A helical minibinder on an exposed strand and loop surface of proteasome assembly chaperone 3

Proteasome assembly chaperone 3, here from Pteriomorphia and possibly shown as a single domain, helps build the core of the proteasome. The site considered here poses a mixed chemical problem. Its strands offer nonpolar side chains beside charged ones, and a neighboring loop exposes backbone groups that can hydrogen bond. A binder must cover the greasy parts without stranding the polar ones. The binder is a 94-residue helical minibinder. Every structure and every effect on binding described below was calculated from models, and none has been tested at the bench.

Target sequence: MAAPMDAGGVFPIKSKQVAVDLDGEATEVLCCHYEDYDFIIATQLNKMGTMVEVTRDVVLQEMSAARPSYTTRVLLGVDEPLTHVIAKNLLSKLDTTKKVLLSFSLKDNSPKVIQRLSDVIKTVVE
Starting binder sequence: MSRFLRFIDALYEVLRKLFKDSPDPYERRLYREFKKIYDEIIENGLDDEEAVDRMEAFMEYGREHAPPNYRAVLLINEVEDFFDRVYLDDDDDD

In the starting model, the binder used two helices. On helix 1, F7 and A10 lay against the target's L76, V14 against M51, and L18 among Y34, Y37, F39 and L101. E13 formed a salt bridge with the target's R73 but also sat near E53, a like charge. On helix 4, Y70 covered Q17 and E28, R71 reached F11 and Y34, and L74 to R85 ran along the loop from N46 to G49. This design was the first template; each mutant was compared with the template of its moment.

The first mutant was L74D/E78Q, with both substitutions on helix 4. In the template, the binder's L74 rested against I41, N46 and K47 and shared a backbone-to-backbone hydrogen bond with M48. E78 used its side chain to hydrogen bond to the backbone of G49. The mutant was predicted to bind far more weakly, and the template stayed. The model gave no trustworthy placement, so the new contacts cannot be read. A charged aspartate is probably a poor replacement for leucine beside I41, but the pair does not show which substitution did the harm.

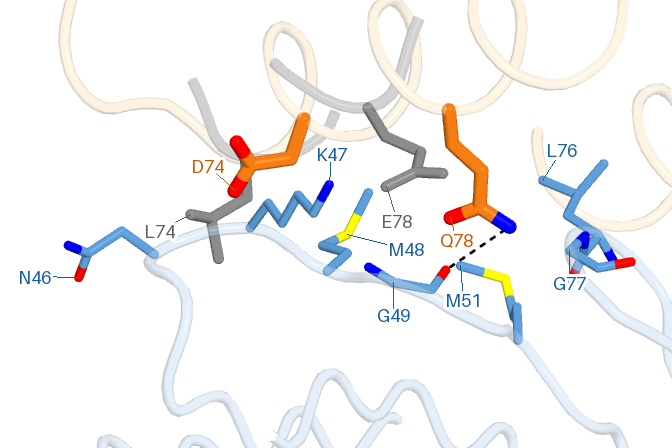
The L74D/E78Q substitutions, with the old binder side chains in gray, the new ones in orange, and target residues including N46, K47, M48 and G49 in blue. Only one of the repeated predictions is pictured each time, with dashes for its possible hydrogen bonds; the text goes by what most predictions agree on, which may be fewer bonds.

A10D/L18E altered helix 1. A10 touched the target's L76, while L18 sat among Y34, Y37, F39 and L101. Predicted binding fell sharply, and the template was kept. D10 had only slight contact with L75 and L76. E18 made a hydrogen bond to Y37 and still touched Y37 and L101, but lost Y34 and F39. The whole pose shifted, costing K17 its backbone hydrogen bond to Y37 and P23 its contact with P12. Placing two acids among largely nonpolar neighbors is a likely cause, though their shares cannot be separated.

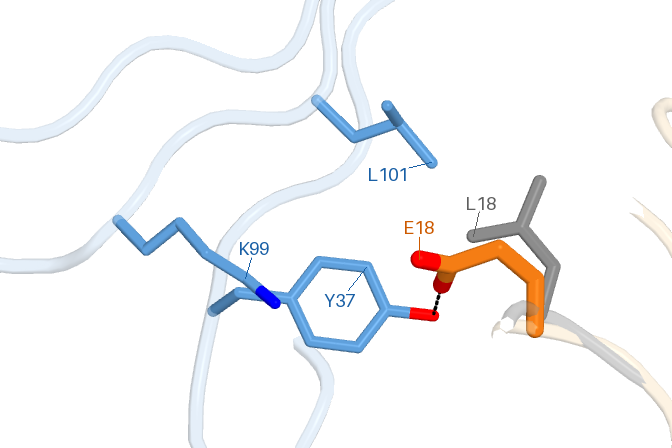
The L18E substitution, with the old binder laid onto the new pose and the target's Y37, K99 and L101 shown.

V14I/P23K paired a helix 1 substitution with one in the following loop. V14 touched the target's M51, and P23 lay against P12 and I13. This mutant was predicted to bind more weakly, leaving the template unchanged. I14 kept M51 and added L76, but K23 had no steady contact with the target. Elsewhere, E78 gained contact with L76 and D81 with K47. The lost contact with P12 and I13 may explain the result, since a charged, flexible lysine has little to offer those two nonpolar residues.

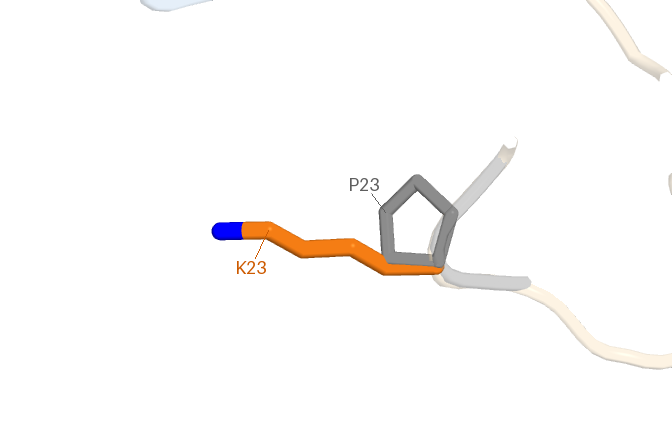
The P23K substitution, with the old binder laid onto the new pose and no target residue close enough to be drawn.

V14I/N69S brought the same isoleucine together with a substitution in the loop before helix 4. V14 again started against M51, and N69 made only marginal contact with the target's F11. This mutant was predicted to bind more tightly and became the new template, carrying I14 and S69 forward. I14 touched both M51 and L76, S69 touched nothing steadily, and A10 lost its contact with L76. The larger isoleucine probably fills the nonpolar surface better than valine. As V14I was also in the previous mutant, P23K becomes the likelier source of that loss, although a contribution from N69S cannot be excluded.

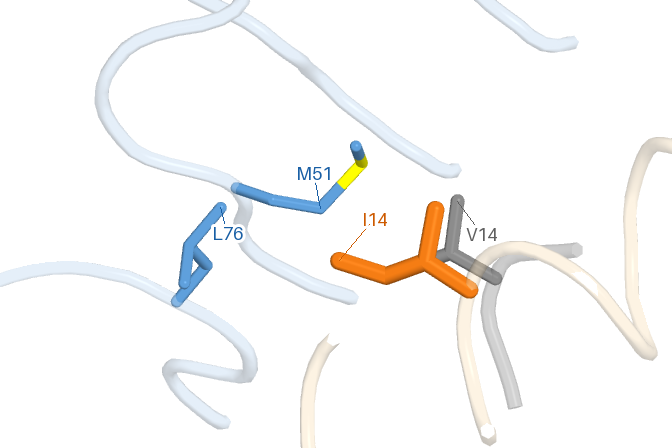
The V14I substitution beside the target's M51 and L76.

P23V/L75W was built on this new template. P23 now touched I13 only, and L75, on helix 4, lay against the target's M48. The mutant was predicted to bind far more weakly, so the template stood. V23 merely grazed V10, while W75 touched M51 as well as M48. More contact at position 75 therefore did not bring stronger predicted binding. The bulk of tryptophan may be hard to fit there, but the loss of proline was tested at the same time.

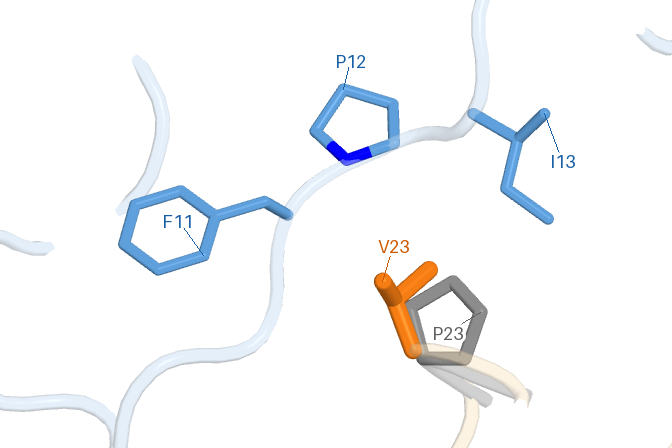
The P23V substitution near the target's F11, P12 and I13.

A10V/L74N touched both helices. A10 made slight contact with L75 and L76; L74 held its place against I41, N46 and K47, with the backbone hydrogen bond to M48. Predicted binding dropped severely, and the template was retained. No reliable pose emerged, so there are no new contacts to interpret. Asparagine is polar and would be expected to suit the nonpolar side of this spot less well than leucine, but A10V may also have contributed.

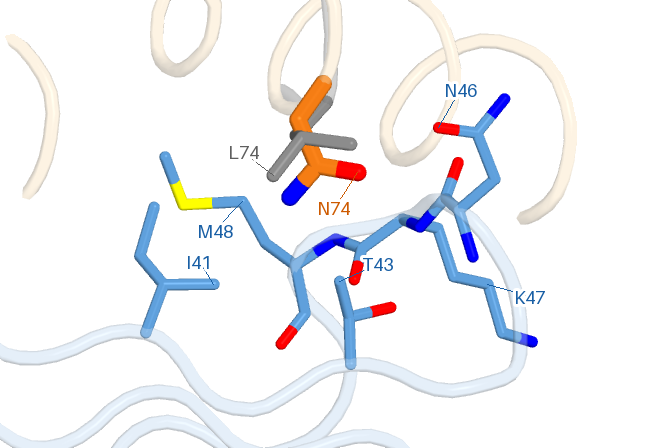
The L74N substitution, with the mutant laid onto the template's pose and the target's I41, T43, N46, K47 and M48 shown.

L18I/A51I exchanged one interface residue and one distant from it. L18 touched the target's Y37, F39 and L101, whereas A51, on helix 3, had no steady contact. The mutant was predicted to bind more tightly, and it became the template, adding I18 and I51 to I14 and S69. I18 kept F39 and gained a backbone hydrogen bond to Y34, but lost Y37 and L101. I51 still touched nothing on the target, and I14 picked up L75. These mixed changes do not fully explain the gain; a small shift that seats I14 better is one possibility.

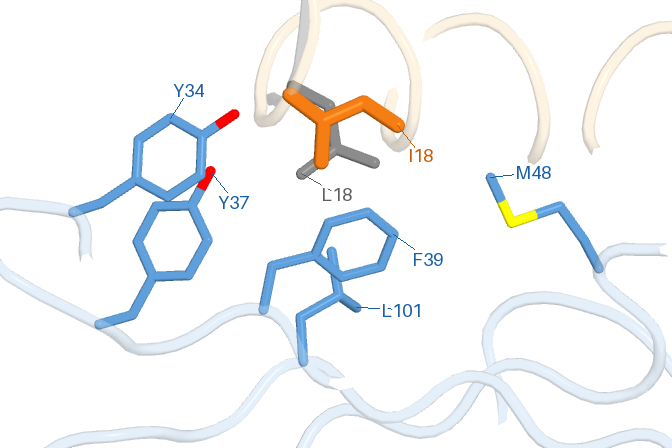
The L18I substitution near the target's Y34, Y37, F39, M48 and L101.

D21Q/E78V came next. D21, in the loop after helix 1, had no steady contact. E78 touched M48 and G49, and its side chain hydrogen bonded to the backbone of G49. The mutant was predicted to bind far more weakly, and the template held. Its pose was too uncertain to describe. Valine cannot make the side-chain hydrogen bond that glutamate made, which offers a plausible reason, though D21Q was not tested apart from it.

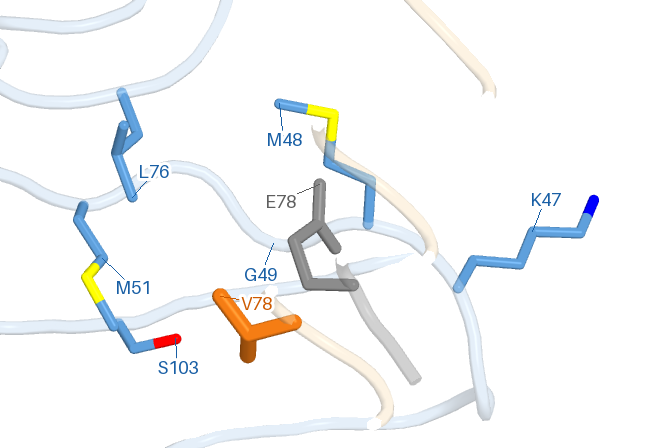
The E78V substitution near target residues including K47, M48, G49, M51 and L76.

Y70H/F82E changed two helix 4 residues. Y70 lay over the target's Q17 and E28; F82 had no steady contact. Binding was predicted to be weaker, so the template did not change. H70 stayed against E28 and hydrogen bonded to it, but lost Q17, and E82 remained out of contact. E78 gained a salt bridge with K47, yet both it and L74 lost contact with M48, and I14 lost L75. The smaller ring of histidine probably covers less surface than tyrosine, and the new polar bonds did not make up the difference.

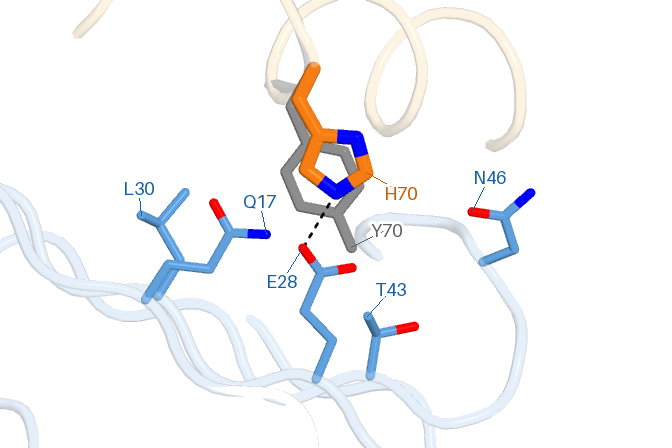
The Y70H substitution near the target's Q17, E28, L30, T43 and N46.

Y70H/L75F repeated the histidine with a different partner. Y70 again began against Q17 and E28, and L75 against M48. This mutant, too, was predicted to bind more weakly than the template, which remained in place. H70 again contacted and hydrogen bonded to E28 without Q17, while F75 still touched M48. K17 gained L101, but L74 and E78 both lost M48. E13 also moved away from E53, which should have eased a repulsion. The reduced cover at position 70 fits the weaker prediction, with L75F a possible contributor.

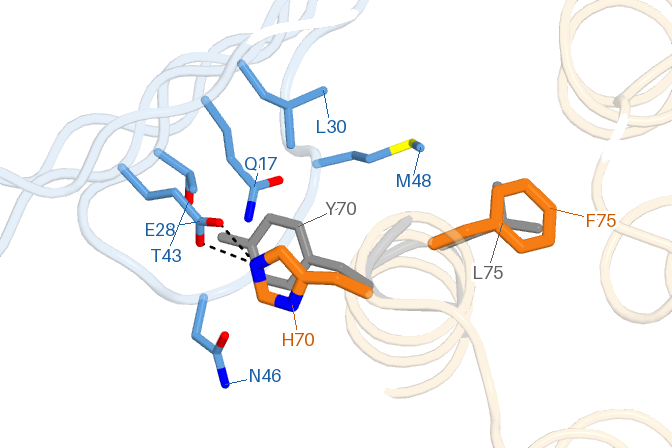
The Y70H/L75F substitutions near the target's Q17, E28 and M48.

K17L/Y70H set the same histidine beside a helix 1 substitution. K17 made a backbone hydrogen bond to Y37 and a salt bridge with the target's E53, though it also sat near the like-charged R73. Y70 covered Q17 and E28. The mutant was predicted to bind more weakly, and the template was kept. L17 retained the backbone hydrogen bond and touched L101, but could not form the salt bridge. H70 behaved as before, and L74 and E78 again lost M48. Loss of the charge pairing with E53 is a reasonable suspect alongside Y70H.

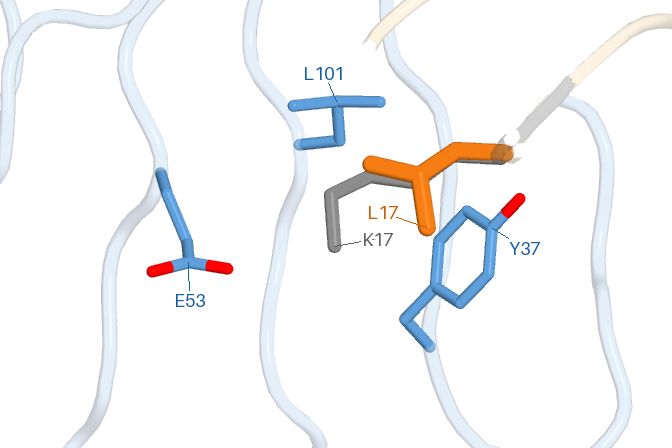
The K17L substitution near the target's Y37, E53 and L101.

L75E/D81E altered two positions facing the loop. L75 touched the target's M48, and D81 formed a salt bridge with K47. The mutant was predicted to bind far more weakly, leaving the template as it was. No dependable pose was obtained. Since D81E preserves the negative charge, the charged glutamate placed by M48 seems the likelier problem, but this remains an inference from a paired change.

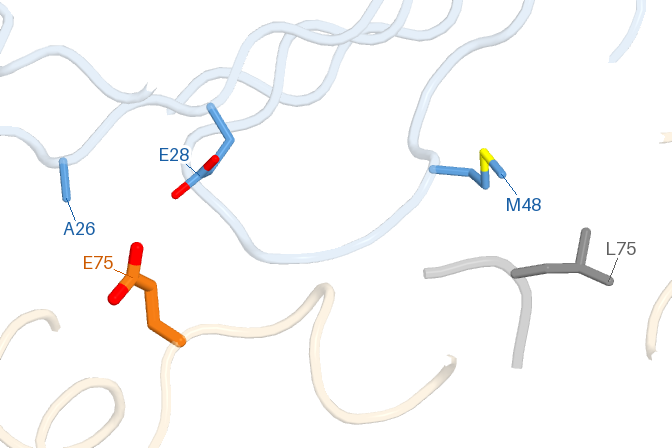
The L75E substitution, with the mutant laid onto the template's pose and the target's A26, E28 and M48 shown.

L74W/L75W introduced two neighboring tryptophans. L74 touched I41, N46, K47 and M48 and kept its backbone hydrogen bond with M48; L75 lay against M48. Predicted binding was again far weaker, and the template survived. The model offered no credible placement from which to read contacts. Two such large side chains in a row may simply demand more room than the site provides.

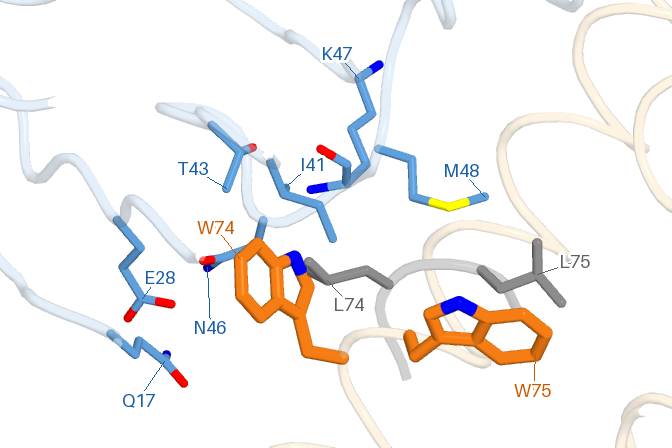
The L74W/L75W substitutions near target residues including I41, N46, K47 and M48.

I14T/R71K changed one residue on each main helix. I14 touched M51, L75 and L76. R71 lay along L30, C32, F39 and I41 and hydrogen bonded to Y34. The mutant was predicted to bind more weakly, so the template persisted. T14 kept only M51. K71 held L30, C32 and F39 but lost I41 and the hydrogen bond to Y34. New contacts from A10 to L76 and from K17 to L101 did not offset this. Both substitutions gave up contacts, so the loss may be shared.

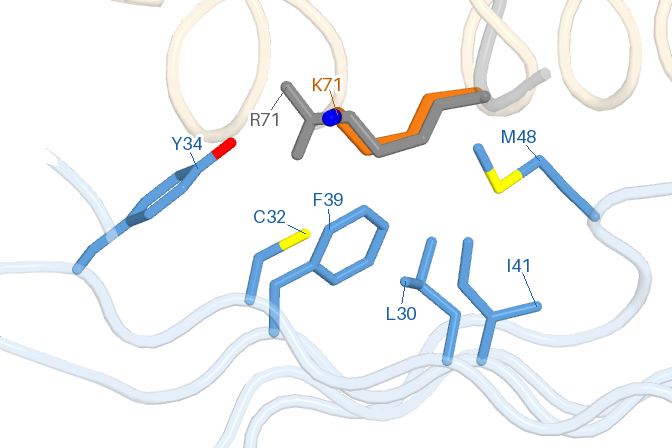
The R71K substitution near the target's L30, C32, Y34, F39, I41 and M48.

R28Y/L74V combined a helix 2 residue that had no steady contact with L74, which touched I41, N46, K47 and M48. The mutant was predicted to bind more weakly, and the template was unchanged. Y28 stayed clear of the target. V74 kept N46, K47, M48 and the backbone hydrogen bond, but lost I41. K17 gained L101 while I14 lost L75. Valine is smaller than leucine, which probably explains the missing contact with I41.

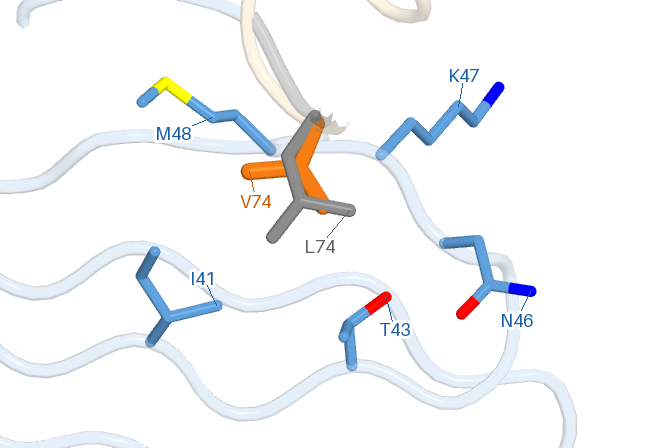
The L74V substitution near the target's I41, T43, N46, K47 and M48.

R28E/L74W started from the same two template residues: R28 off the target and L74 against I41, N46, K47 and M48. It, too, was predicted to bind more weakly, and the template was retained. E28 of the binder made no steady contact. W74 kept its backbone hydrogen bond and spread over the target's E28, L30, I41, T43, N46 and K47. Meanwhile Y70 lost Q17 and E28, and R71 lost F39. The large tryptophan may have gained its contacts by displacing these neighbors.

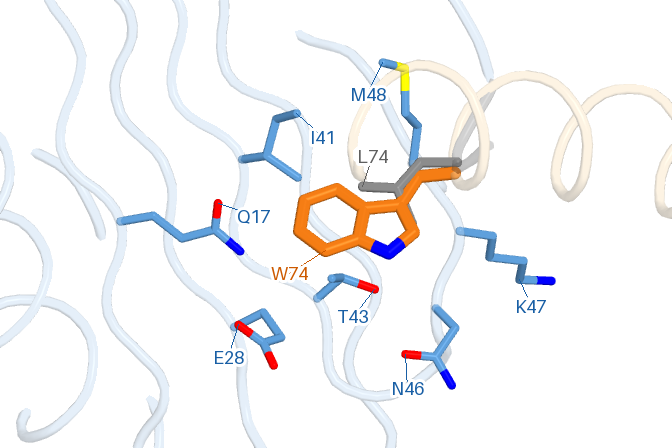
The L74W substitution near target residues including E28, I41, T43, N46 and K47.

E78F/D81S changed two polar helix 4 residues. E78 touched M48 and G49 and hydrogen bonded to the backbone of G49; D81 touched K47 and formed a salt bridge with it. The mutant was predicted to bind more weakly than the template. F78 reached M48, G49, M51 and L76, but lacked the hydrogen bond. S81 still touched K47 without the salt bridge. A10 regained L76, while the salt bridges from E13 to R73 and from K17 to E53 disappeared. The added nonpolar contact apparently did not repay the lost polar pairings.

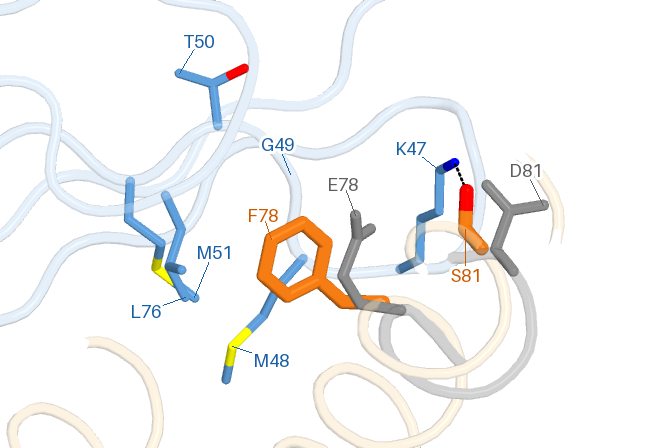
The E78F/D81S substitutions near the target's K47, M48, G49, T50, M51 and L76.

The best design overall was therefore the template set by L18I/A51I. It differed from the starting binder by V14I, L18I, A51I and N69S, and was predicted to bind far more tightly than that starting point.

Final binder sequence: MSRFLRFIDALYEILRKIFKDSPDPYERRLYREFKKIYDEIIENGLDDEEIVDRMEAFMEYGREHAPPSYRAVLLINEVEDFFDRVYLDDDDDD

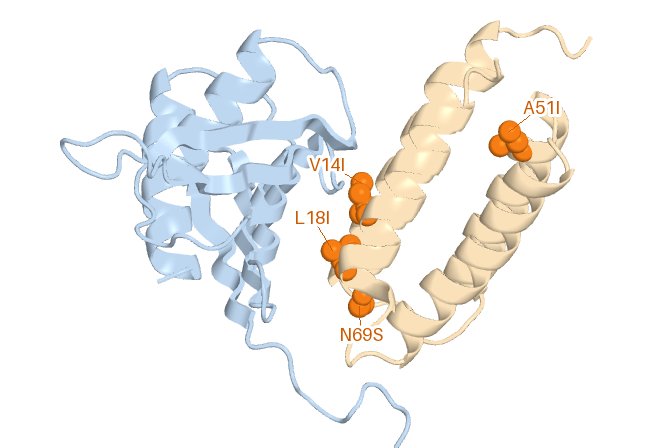
The whole final complex, with the target in pale blue, the binder in pale orange, and the side chains that differ from the starting design as orange spheres.

Taken together, the predictions favor a binder that meets this target with two helices of different character. On helix 1, position 14 wants a branched nonpolar side chain large enough to cover M51, L75 and L76: isoleucine did well, and threonine appeared in a weaker mutant. Position 18, near Y34 and F39, favors isoleucine over leucine, if A51I was not responsible, and glutamate there is best avoided. Lysine at 17 suits E53. Position 10 is best left small, since aspartate and valine both appeared in much weaker mutants.

On helix 4, leucine at 74 is favored against I41 and the N46 to M48 loop. Aspartate, asparagine, valine and tryptophan all accompanied losses, so neither polarity, smaller size nor extra bulk helped. Leucine at 75 likewise outlasted tryptophan, phenylalanine and glutamate. Glutamate at 78 is favored for its hydrogen bond to the backbone of G49; glutamine, valine and phenylalanine all came with weaker predictions. Tyrosine at 70 covers Q17 and E28 better than histidine, arginine at 71 serves both Y34 and the nonpolar strand residues, and aspartate at 81 pairs with K47. In the loop, proline at 23 is preferred to lysine or valine.

Nearly all of these substitutions were tested in pairs, so the blame for any one of them is provisional. The broader advice is firmer: the predictions favor well-sized nonpolar side chains on the strands and polar partners kept where the loop and charged residues need them. A longer list of contacts did not by itself mean stronger predicted binding.